The binder covers a mostly helical patch on the ferric uptake regulation protein from Bacillota, an iron-responsive regulator of gene expression. The patch mixes aromatic and aliphatic side chains with lysines and arginines, and extends onto nearby strands and a loop. Every structure and binding effect described here comes from computation, not measurement.

Target sequence: MAEYETKQKRILLDFLRAHPDRGFSVEELYSALCEAGPIEQVPGKSTIYRFIPKLVSEGLVKRFSGEHGRQFAYQIVSCDHCDAHLHLKCTACGGLYHMDHAVSERIMNEVLSRSNFSLDEKETVLFGVCNGCKERRKE

Starting design, an 87-residue minibinder: GPELEELKRIKEEHPEEAGEMVKMIIDIALAALEDEDIDWDLYEFIAEEIVISESEKTDSPKAKRIFRRILEIGKRLLRRERRLKNQ

Each variant is made from, and compared with, the best design so far, called the parent sequence. Edits always refer to binder residues.

## Variant 1: Glu49 to Tyr

In the binder's third helix, Glu49 lies against target Tyr49, Phe72 and Tyr74, and hydrogen-bonds to Tyr74. True or false: Glu49 to Tyr is predicted to favor binding.

Prediction: False; it would disfavor binding. No reliable pose emerges. A bulky ring may fit poorly where the carboxylate accepts its hydrogen bond.

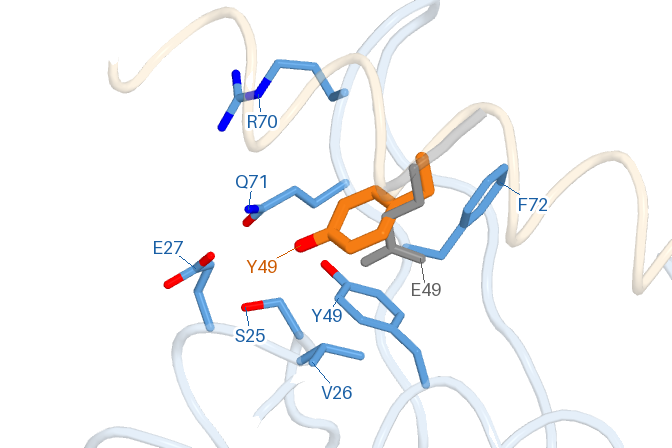
Glu49 to Tyr, laid onto the parent's pose near target Tyr49 and Phe72, with the old side chain gray, the new one orange and target residues blue. Each close-up shows one of several predicted models, with close polar atoms joined by dashes; the text counts only contacts that most of the models share.

## Variant 2: Ile28 to Trp

Ile28, in the second helix, rests on target Tyr49. Would you expect Ile28 to Trp to be a gain or a loss for binding?

Prediction: Seemingly neither, so the parent stays. The tryptophan finds no lasting contact, but binder Asp27 now touches and hydrogen-bonds to target Ser46, perhaps making up the difference.

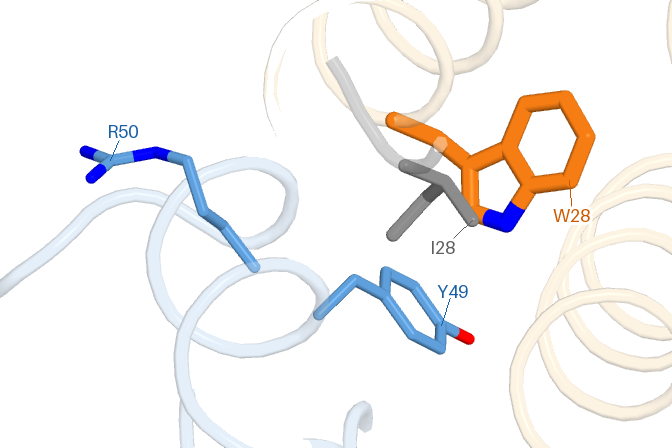
Ile28 to Trp, beside target Tyr49 and Arg50.

## Variant 3: Ser53 to Arg

Ser53, in the third helix, hydrogen-bonds to target Glu27. Would Ser53 to Arg hurt the modelled binding?

Prediction: Yes, it is predicted to hurt, and the binder's placement becomes uncertain. Arginine complements glutamate in charge, but may be too long for a gap that serine already spans.

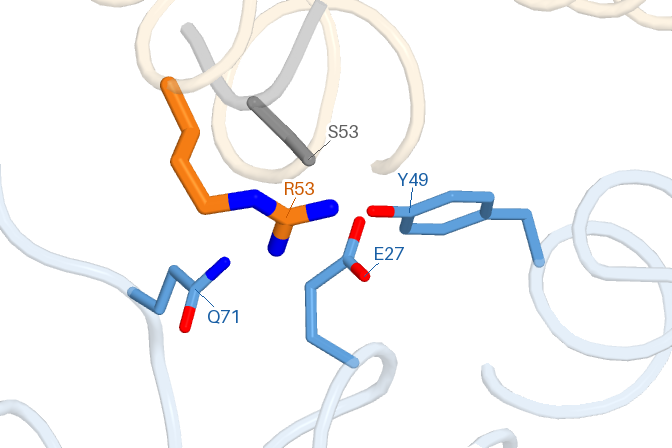
Ser53 to Arg, laid onto the parent's pose near target Glu27, Tyr49 and Gln71.

## Variant 4: Glu49 to His and Glu54 to His

Glu49 hydrogen-bonds to target Tyr74. Farther along the helix, Glu54 forms a salt bridge with target Lys45 but sits near the like-charged target Glu27. Which way does computed binding move when both become His?

Prediction: Downward, with no dependable pose. Removing the carboxylates could cost both the hydrogen bond and the salt bridge, though this variant cannot separate the edits.

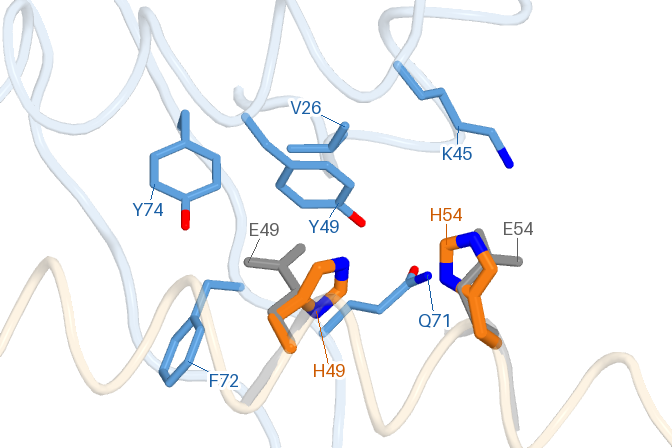
Glu49 to His and Glu54 to His, laid onto the parent's pose near target Lys45, Phe72 and Tyr74.

## Variant 5: Asp37 to Ser

Asp37 sits in the loop before the third helix, without a stable target contact. True or false: Asp37 to Ser is predicted to favor binding.

Prediction: False; binding would be about the same, and the parent stays. This fits a peripheral position, although the variant's pose is too uncertain to interpret.

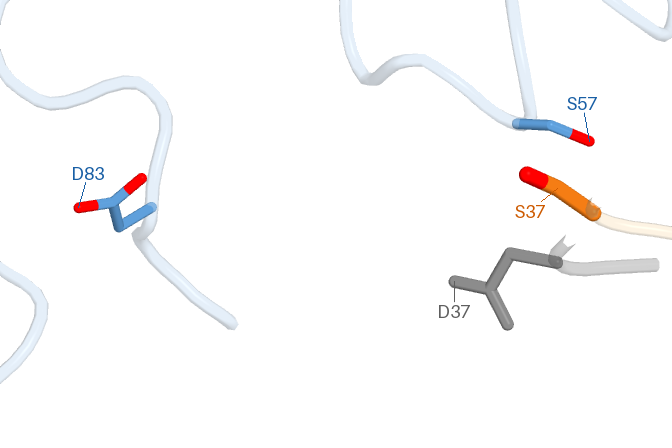
Asp37 to Ser, with target Ser57 and Asp83.

## Variant 6: Ile46 to Thr

Ile46, in the third helix, presses against target Tyr49 and Pro53. Is Ile46 to Thr an expected gain or loss?

Prediction: Seemingly a gain, and this variant becomes the parent sequence. Threonine keeps the same partners, so the contacts alone do not explain the result. Its smaller, partly polar side chain may let the helix settle more comfortably.

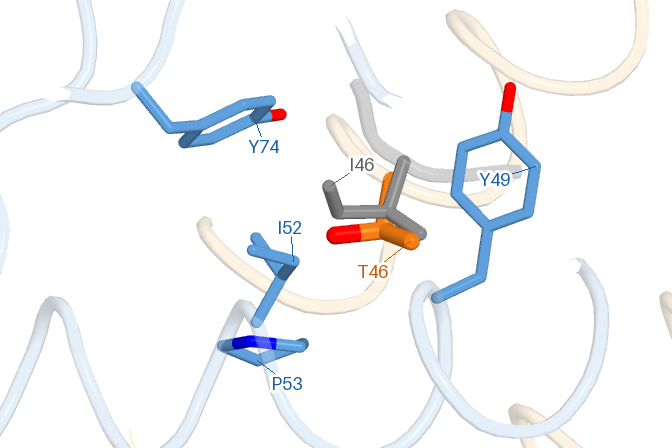
Ile46 to Thr, among target Tyr49, Ile52, Pro53 and Tyr74.

## Variant 7: Tyr43 to Asp

Tyr43, early in the third helix, lies on target Pro53. Would Tyr43 to Asp hurt how the binder is modelled to stick?

Prediction: Yes, badly, and no trustworthy pose remains. Aromatic rings stack well against proline, and a short, charged aspartate probably cannot replace that surface.

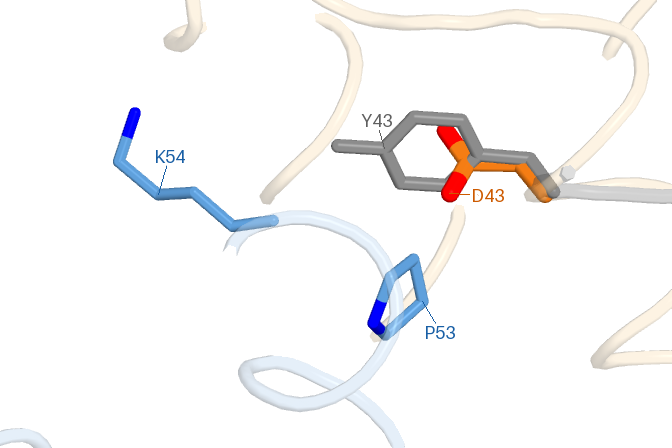
Tyr43 to Asp, beside target Pro53 and Lys54.

## Variant 8: Glu49 to His

Glu49 still sits against target Tyr49, Phe72 and Tyr74, hydrogen-bonded to the last. Which direction does predicted binding take with Glu49 to His alone?

Prediction: Sharply downward, without a reliable pose. Histidine here is enough to do harm without an edit at position 54. As with tyrosine, a ring seems a poor substitute for the carboxylate.

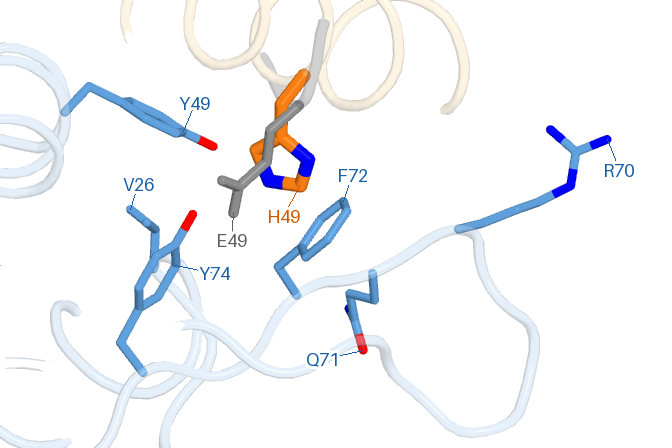
Glu49 to His, near target Tyr49, Phe72 and Tyr74.

## Variant 9: Glu56 to Lys

Late in the third helix, Glu56 touches target Arg70 and forms a salt bridge with it. True or false: Glu56 to Lys is predicted to favor binding.

Prediction: False; binding would be essentially unaffected, so the edit is not kept. Lysine still lies against Arg70, without the salt bridge. That pairing probably adds little, as is common for exposed charges.

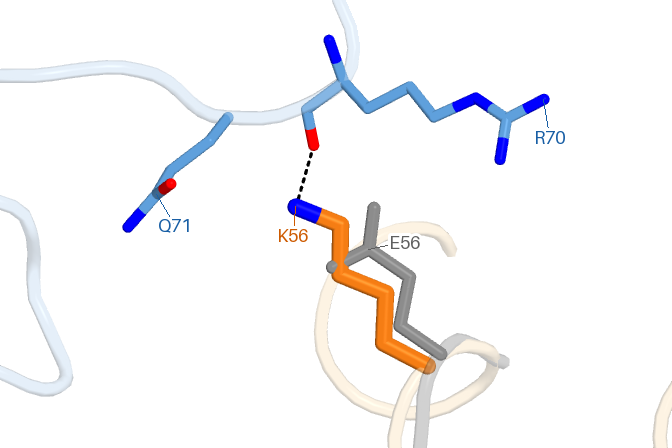
Glu56 to Lys, beside target Arg70 and Gln71.

## Variant 10: Phe45 to Leu

In the parent sequence, Phe45 of the third helix leans on Arg63 in a target strand. In your view, is Phe45 to Leu a computed gain or loss?

Prediction: Seemingly a gain, and the edit is carried forward. Leucine only grazes Arg63, so added contact is not the explanation. It may relieve crowding, and it is also a good helix former.

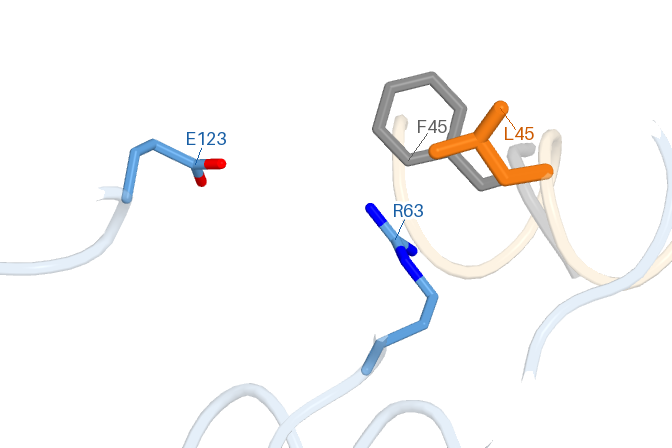
Phe45 to Leu, with target Arg63 and Glu123.

## Variant 11: Leu42 to Ala

Leu42, near the start of the third helix, nestles against target Pro53, Val56 and Ser57. Would Leu42 to Ala hurt predicted binding?

Prediction: Yes, it is expected to hurt. Alanine keeps Pro53 but loses Val56 and Ser57. Its backbone now hydrogen-bonds to target Arg63, and binder Asp39 touches Ser57, but these apparently cannot replace leucine's hydrophobic packing.

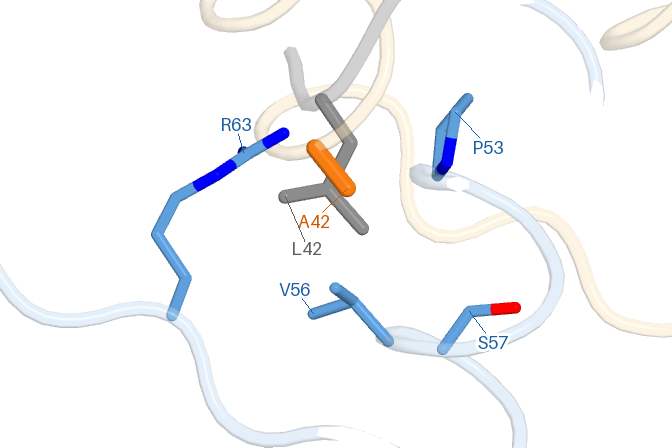
Leu42 to Ala, among target Pro53, Val56, Ser57 and Arg63.

## Variant 12: Met24 to Leu and Thr46 to Trp

Met24, in the second helix, contacts target Ser46 and Tyr49, while Thr46 contacts target Tyr49 and Pro53. Where does modelled binding go with Met24 to Leu and Thr46 to Trp?

Prediction: Steeply downward, and the binder has no settled placement. Tryptophan plausibly overfills a site where threonine outperforms isoleucine, but the leucine may share the blame.

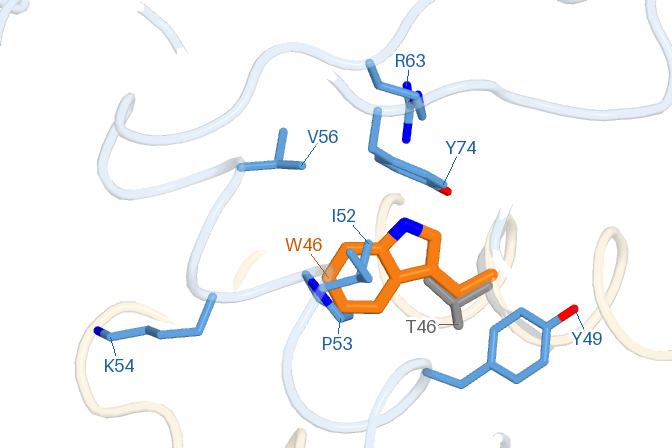
Thr46 to Trp, laid onto the parent's pose near target Tyr49, Pro53 and Arg63.

## Variant 13: Ile50 to Tyr and Glu54 to His

In the third helix, Ile50 rests on target Tyr49, and Glu54 lies near the like charge of target Glu27. True or false: Ile50 to Tyr with Glu54 to His is predicted to favor binding.

Prediction: False; it would strongly disfavor binding. The new tyrosine still meets target Tyr49, and the histidine just brushes Glu27. Binder Leu45 gains target Phe72, but binder Asp27 loses its hydrogen bond to target Ser46, and binder Ile28 leaves target Tyr49. The larger ring may push the second helix away, though neither edit is tested alone.

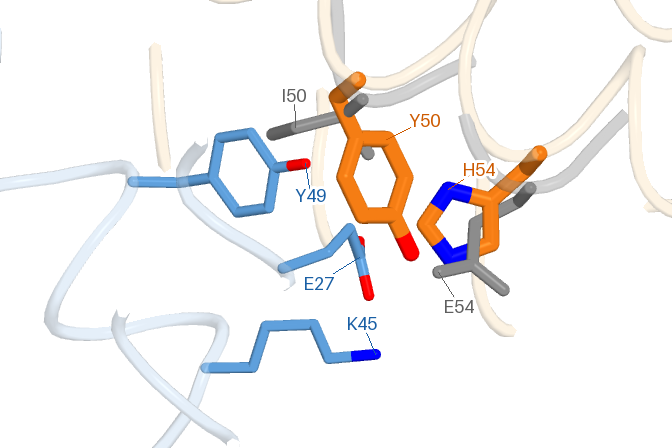
Ile50 to Tyr and Glu54 to His, near target Glu27, Lys45 and Tyr49.

## Variant 14: Ile28 to Glu and Ile52 to Val

Ile28 touches target Tyr49, and Ile52, in the third helix, touches Arg70 in the target's loop. Do Ile28 to Glu and Ile52 to Val add up to a predicted gain or loss?

Prediction: Seemingly a large loss, with no credible pose. Burying a charge beside target Tyr49 could be costly, but trimming Ile52 may also matter.

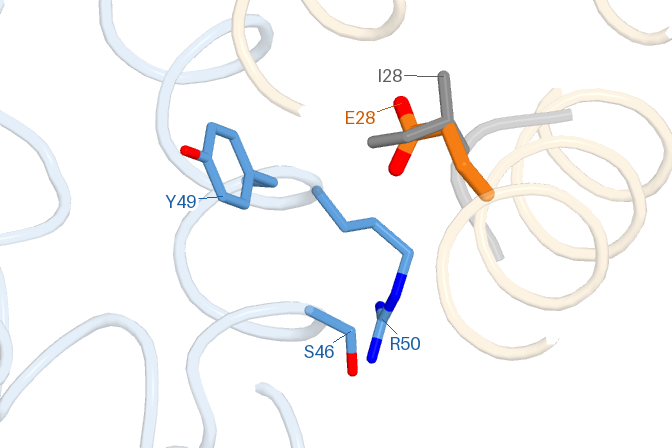
Ile28 to Glu, near target Ser46, Tyr49 and Arg50.

## Variant 15: Ile28 to Val

Ile28 remains against target Tyr49 in the parent sequence. Would Ile28 to Val hurt the computed binding?

Prediction: No, there is likely no real effect, and isoleucine stays. Valine makes only glancing contact with target Tyr49 and Arg50. Together with the tryptophan result, this suggests that the position tolerates hydrophobic side chains of quite different sizes.

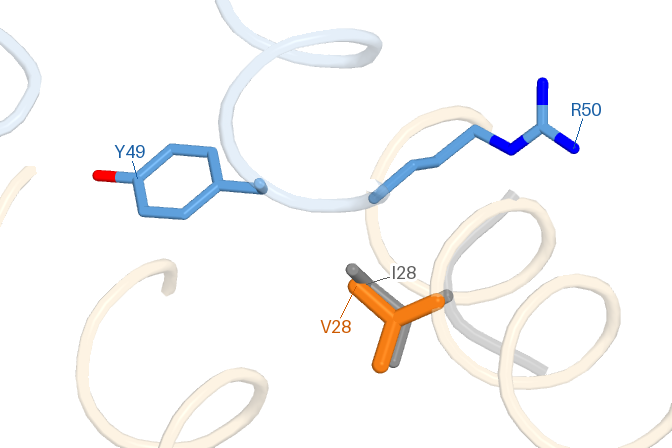
Ile28 to Val, beside target Tyr49 and Arg50.

## Variant 16: Glu49 to Asp and Glu56 to Arg

Glu49 hydrogen-bonds to target Tyr74 amid the aromatic rings. Glu56 now has a salt bridge to target Arg70 and a hydrogen bond to target Gln71. Which way does expected binding move with Glu49 to Asp and Glu56 to Arg?

Prediction: Upward, and both edits enter the parent sequence. Aspartate keeps target Tyr49, Phe72 and Tyr74, including the hydrogen bond. Arginine only skims Arg70 and Gln71, while binder Ile28 gains target Arg50. A shorter acid may allow a closer fit, but the credit cannot be assigned to either edit.

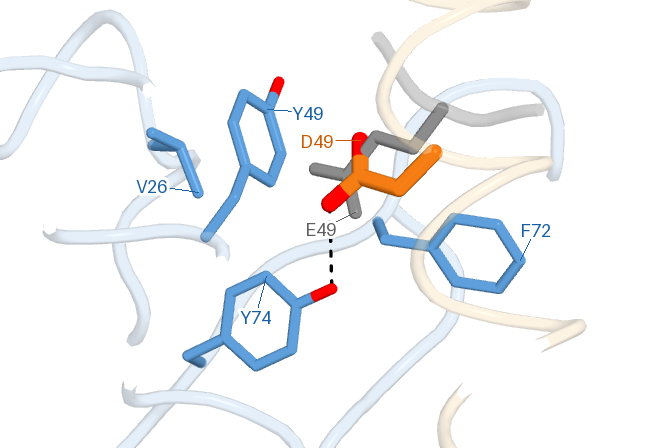
Glu49 to Asp, among target Val26, Tyr49, Phe72 and Tyr74.

## Variant 17: Ala31 to Asp

Ala31, in the second helix, touches target Arg50. True or false: Ala31 to Asp is predicted to favor binding.

Prediction: False; binding would stay about level, and the parent is retained. Aspartate keeps the contact and adds a salt bridge to Arg50, while binder Glu54 pairs with target Lys45. The cost of stripping water from these charges may offset their attraction.

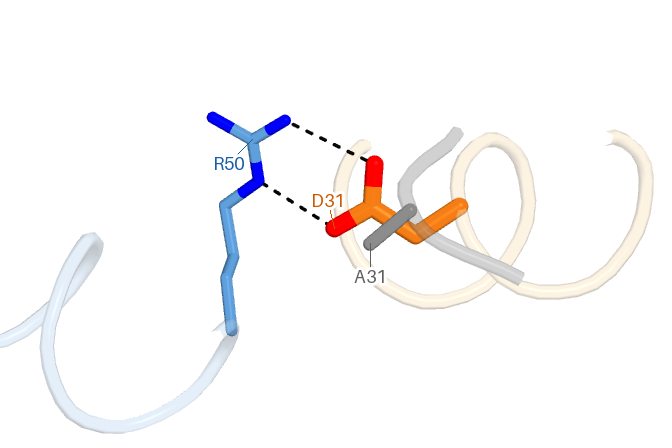
Ala31 to Asp, beside target Arg50.

## Variant 18: Ala29 to Leu and Ala31 to Asp

Ala29, also in the second helix, has no persistent target contact, while Ala31 touches target Arg50. Would you call Ala29 to Leu with Ala31 to Asp a modelled gain or loss?

Prediction: Seemingly a gain, and both edits are kept. Asp31 again pairs with target Arg50, and binder Glu54 with target Lys45. The backbone of binder Leu42 also hydrogen-bonds to target Arg63. Since Asp31 alone changes little, Leu29 appears to make the difference, by itself or with Asp31. It stays off the target, so it may act by steadying the binder's fold.

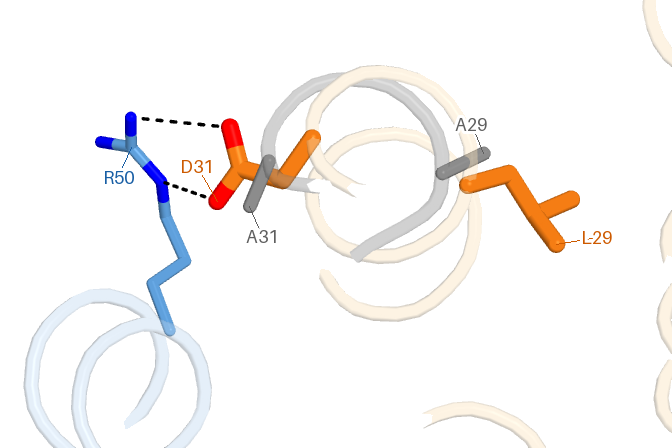
Ala29 to Leu and Ala31 to Asp, with target Arg50.

## Variant 19: Asp39 to Val and Leu77 to Glu

In this parent, neither Asp39, just before the third helix, nor Leu77, in the fourth, keeps hold of the target. Would Asp39 to Val with Leu77 to Glu hurt predicted binding?

Prediction: Yes, severely, and no convincing pose is found. Interface contacts do not explain this. Aspartate often caps a helix and leucine often supports a core, so either edit might unsettle the fold.

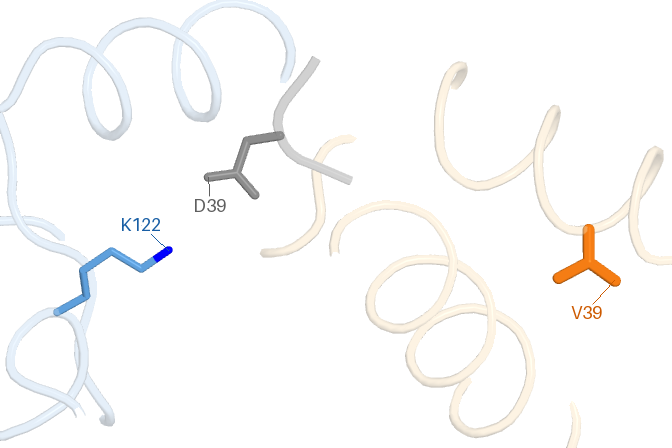
Asp39 to Val, laid onto the parent's pose near target Lys122.

## What this target wants from a binder

The best design is variant 18, which carries Ala29 to Leu, Ala31 to Asp, Phe45 to Leu, Ile46 to Thr, Glu49 to Asp and Glu56 to Arg. It is predicted to bind far better than the starting design, with a confidently modelled interface.

Final sequence: GPELEELKRIKEEHPEEAGEMVKMIIDILLDALEDEDIDWDLYELTAEDIVISESRKTDSPKAKRIFRRILEIGKRLLRRERRLKNQ

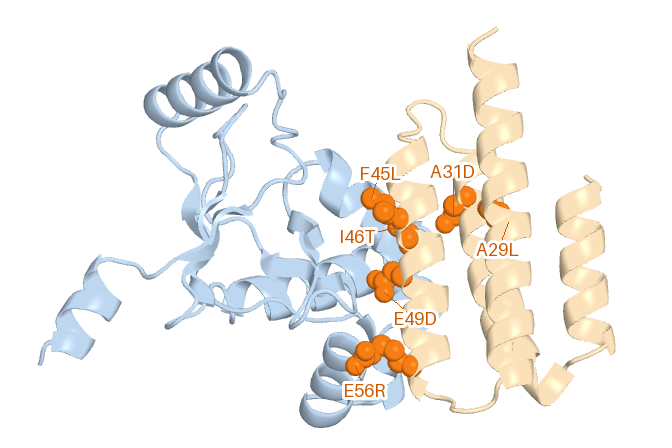
The whole final complex, with the target pale blue, the binder pale orange and side chains that differ from the start as orange spheres.

The predictions favor close, uncrowded packing around target Tyr49 and Pro53. Binder Met24, Ile28 and Ile50 surround the tyrosine, while Leu42 and Tyr43 cover the proline and appear to need their hydrophobic bulk. Smaller side chains do better at two other positions: Thr46, which touches both target residues and finally hydrogen-bonds to target Arg63, and Leu45, which rests on target Arg63 and Phe72. At binder position 49, the predictions favor an acid that hydrogen-bonds to target Tyr74, and at position 53, serine over arginine.

Around this center, binder Asp31, Asp35, Glu54 and Lys57 pair with target Arg50, Lys54, Lys45 and Glu27, respectively. Binder Asp27 hydrogen-bonds to target Ser46, and binder Arg56 to target Gln71. Such polar contacts suit the surface, yet adding a salt bridge at position 31 or removing one at position 56 changes predicted binding little by itself.

The predictions argue against rings at binder position 49, aspartate at 43 and alanine at 42. Less certainly, because the edits come in pairs, they argue against large aromatics at 46 and 50, a charge at 28 and histidine at 54. They also favor care with positions off the interface, such as 29, 39 and 77, which may hold the binding helices in place.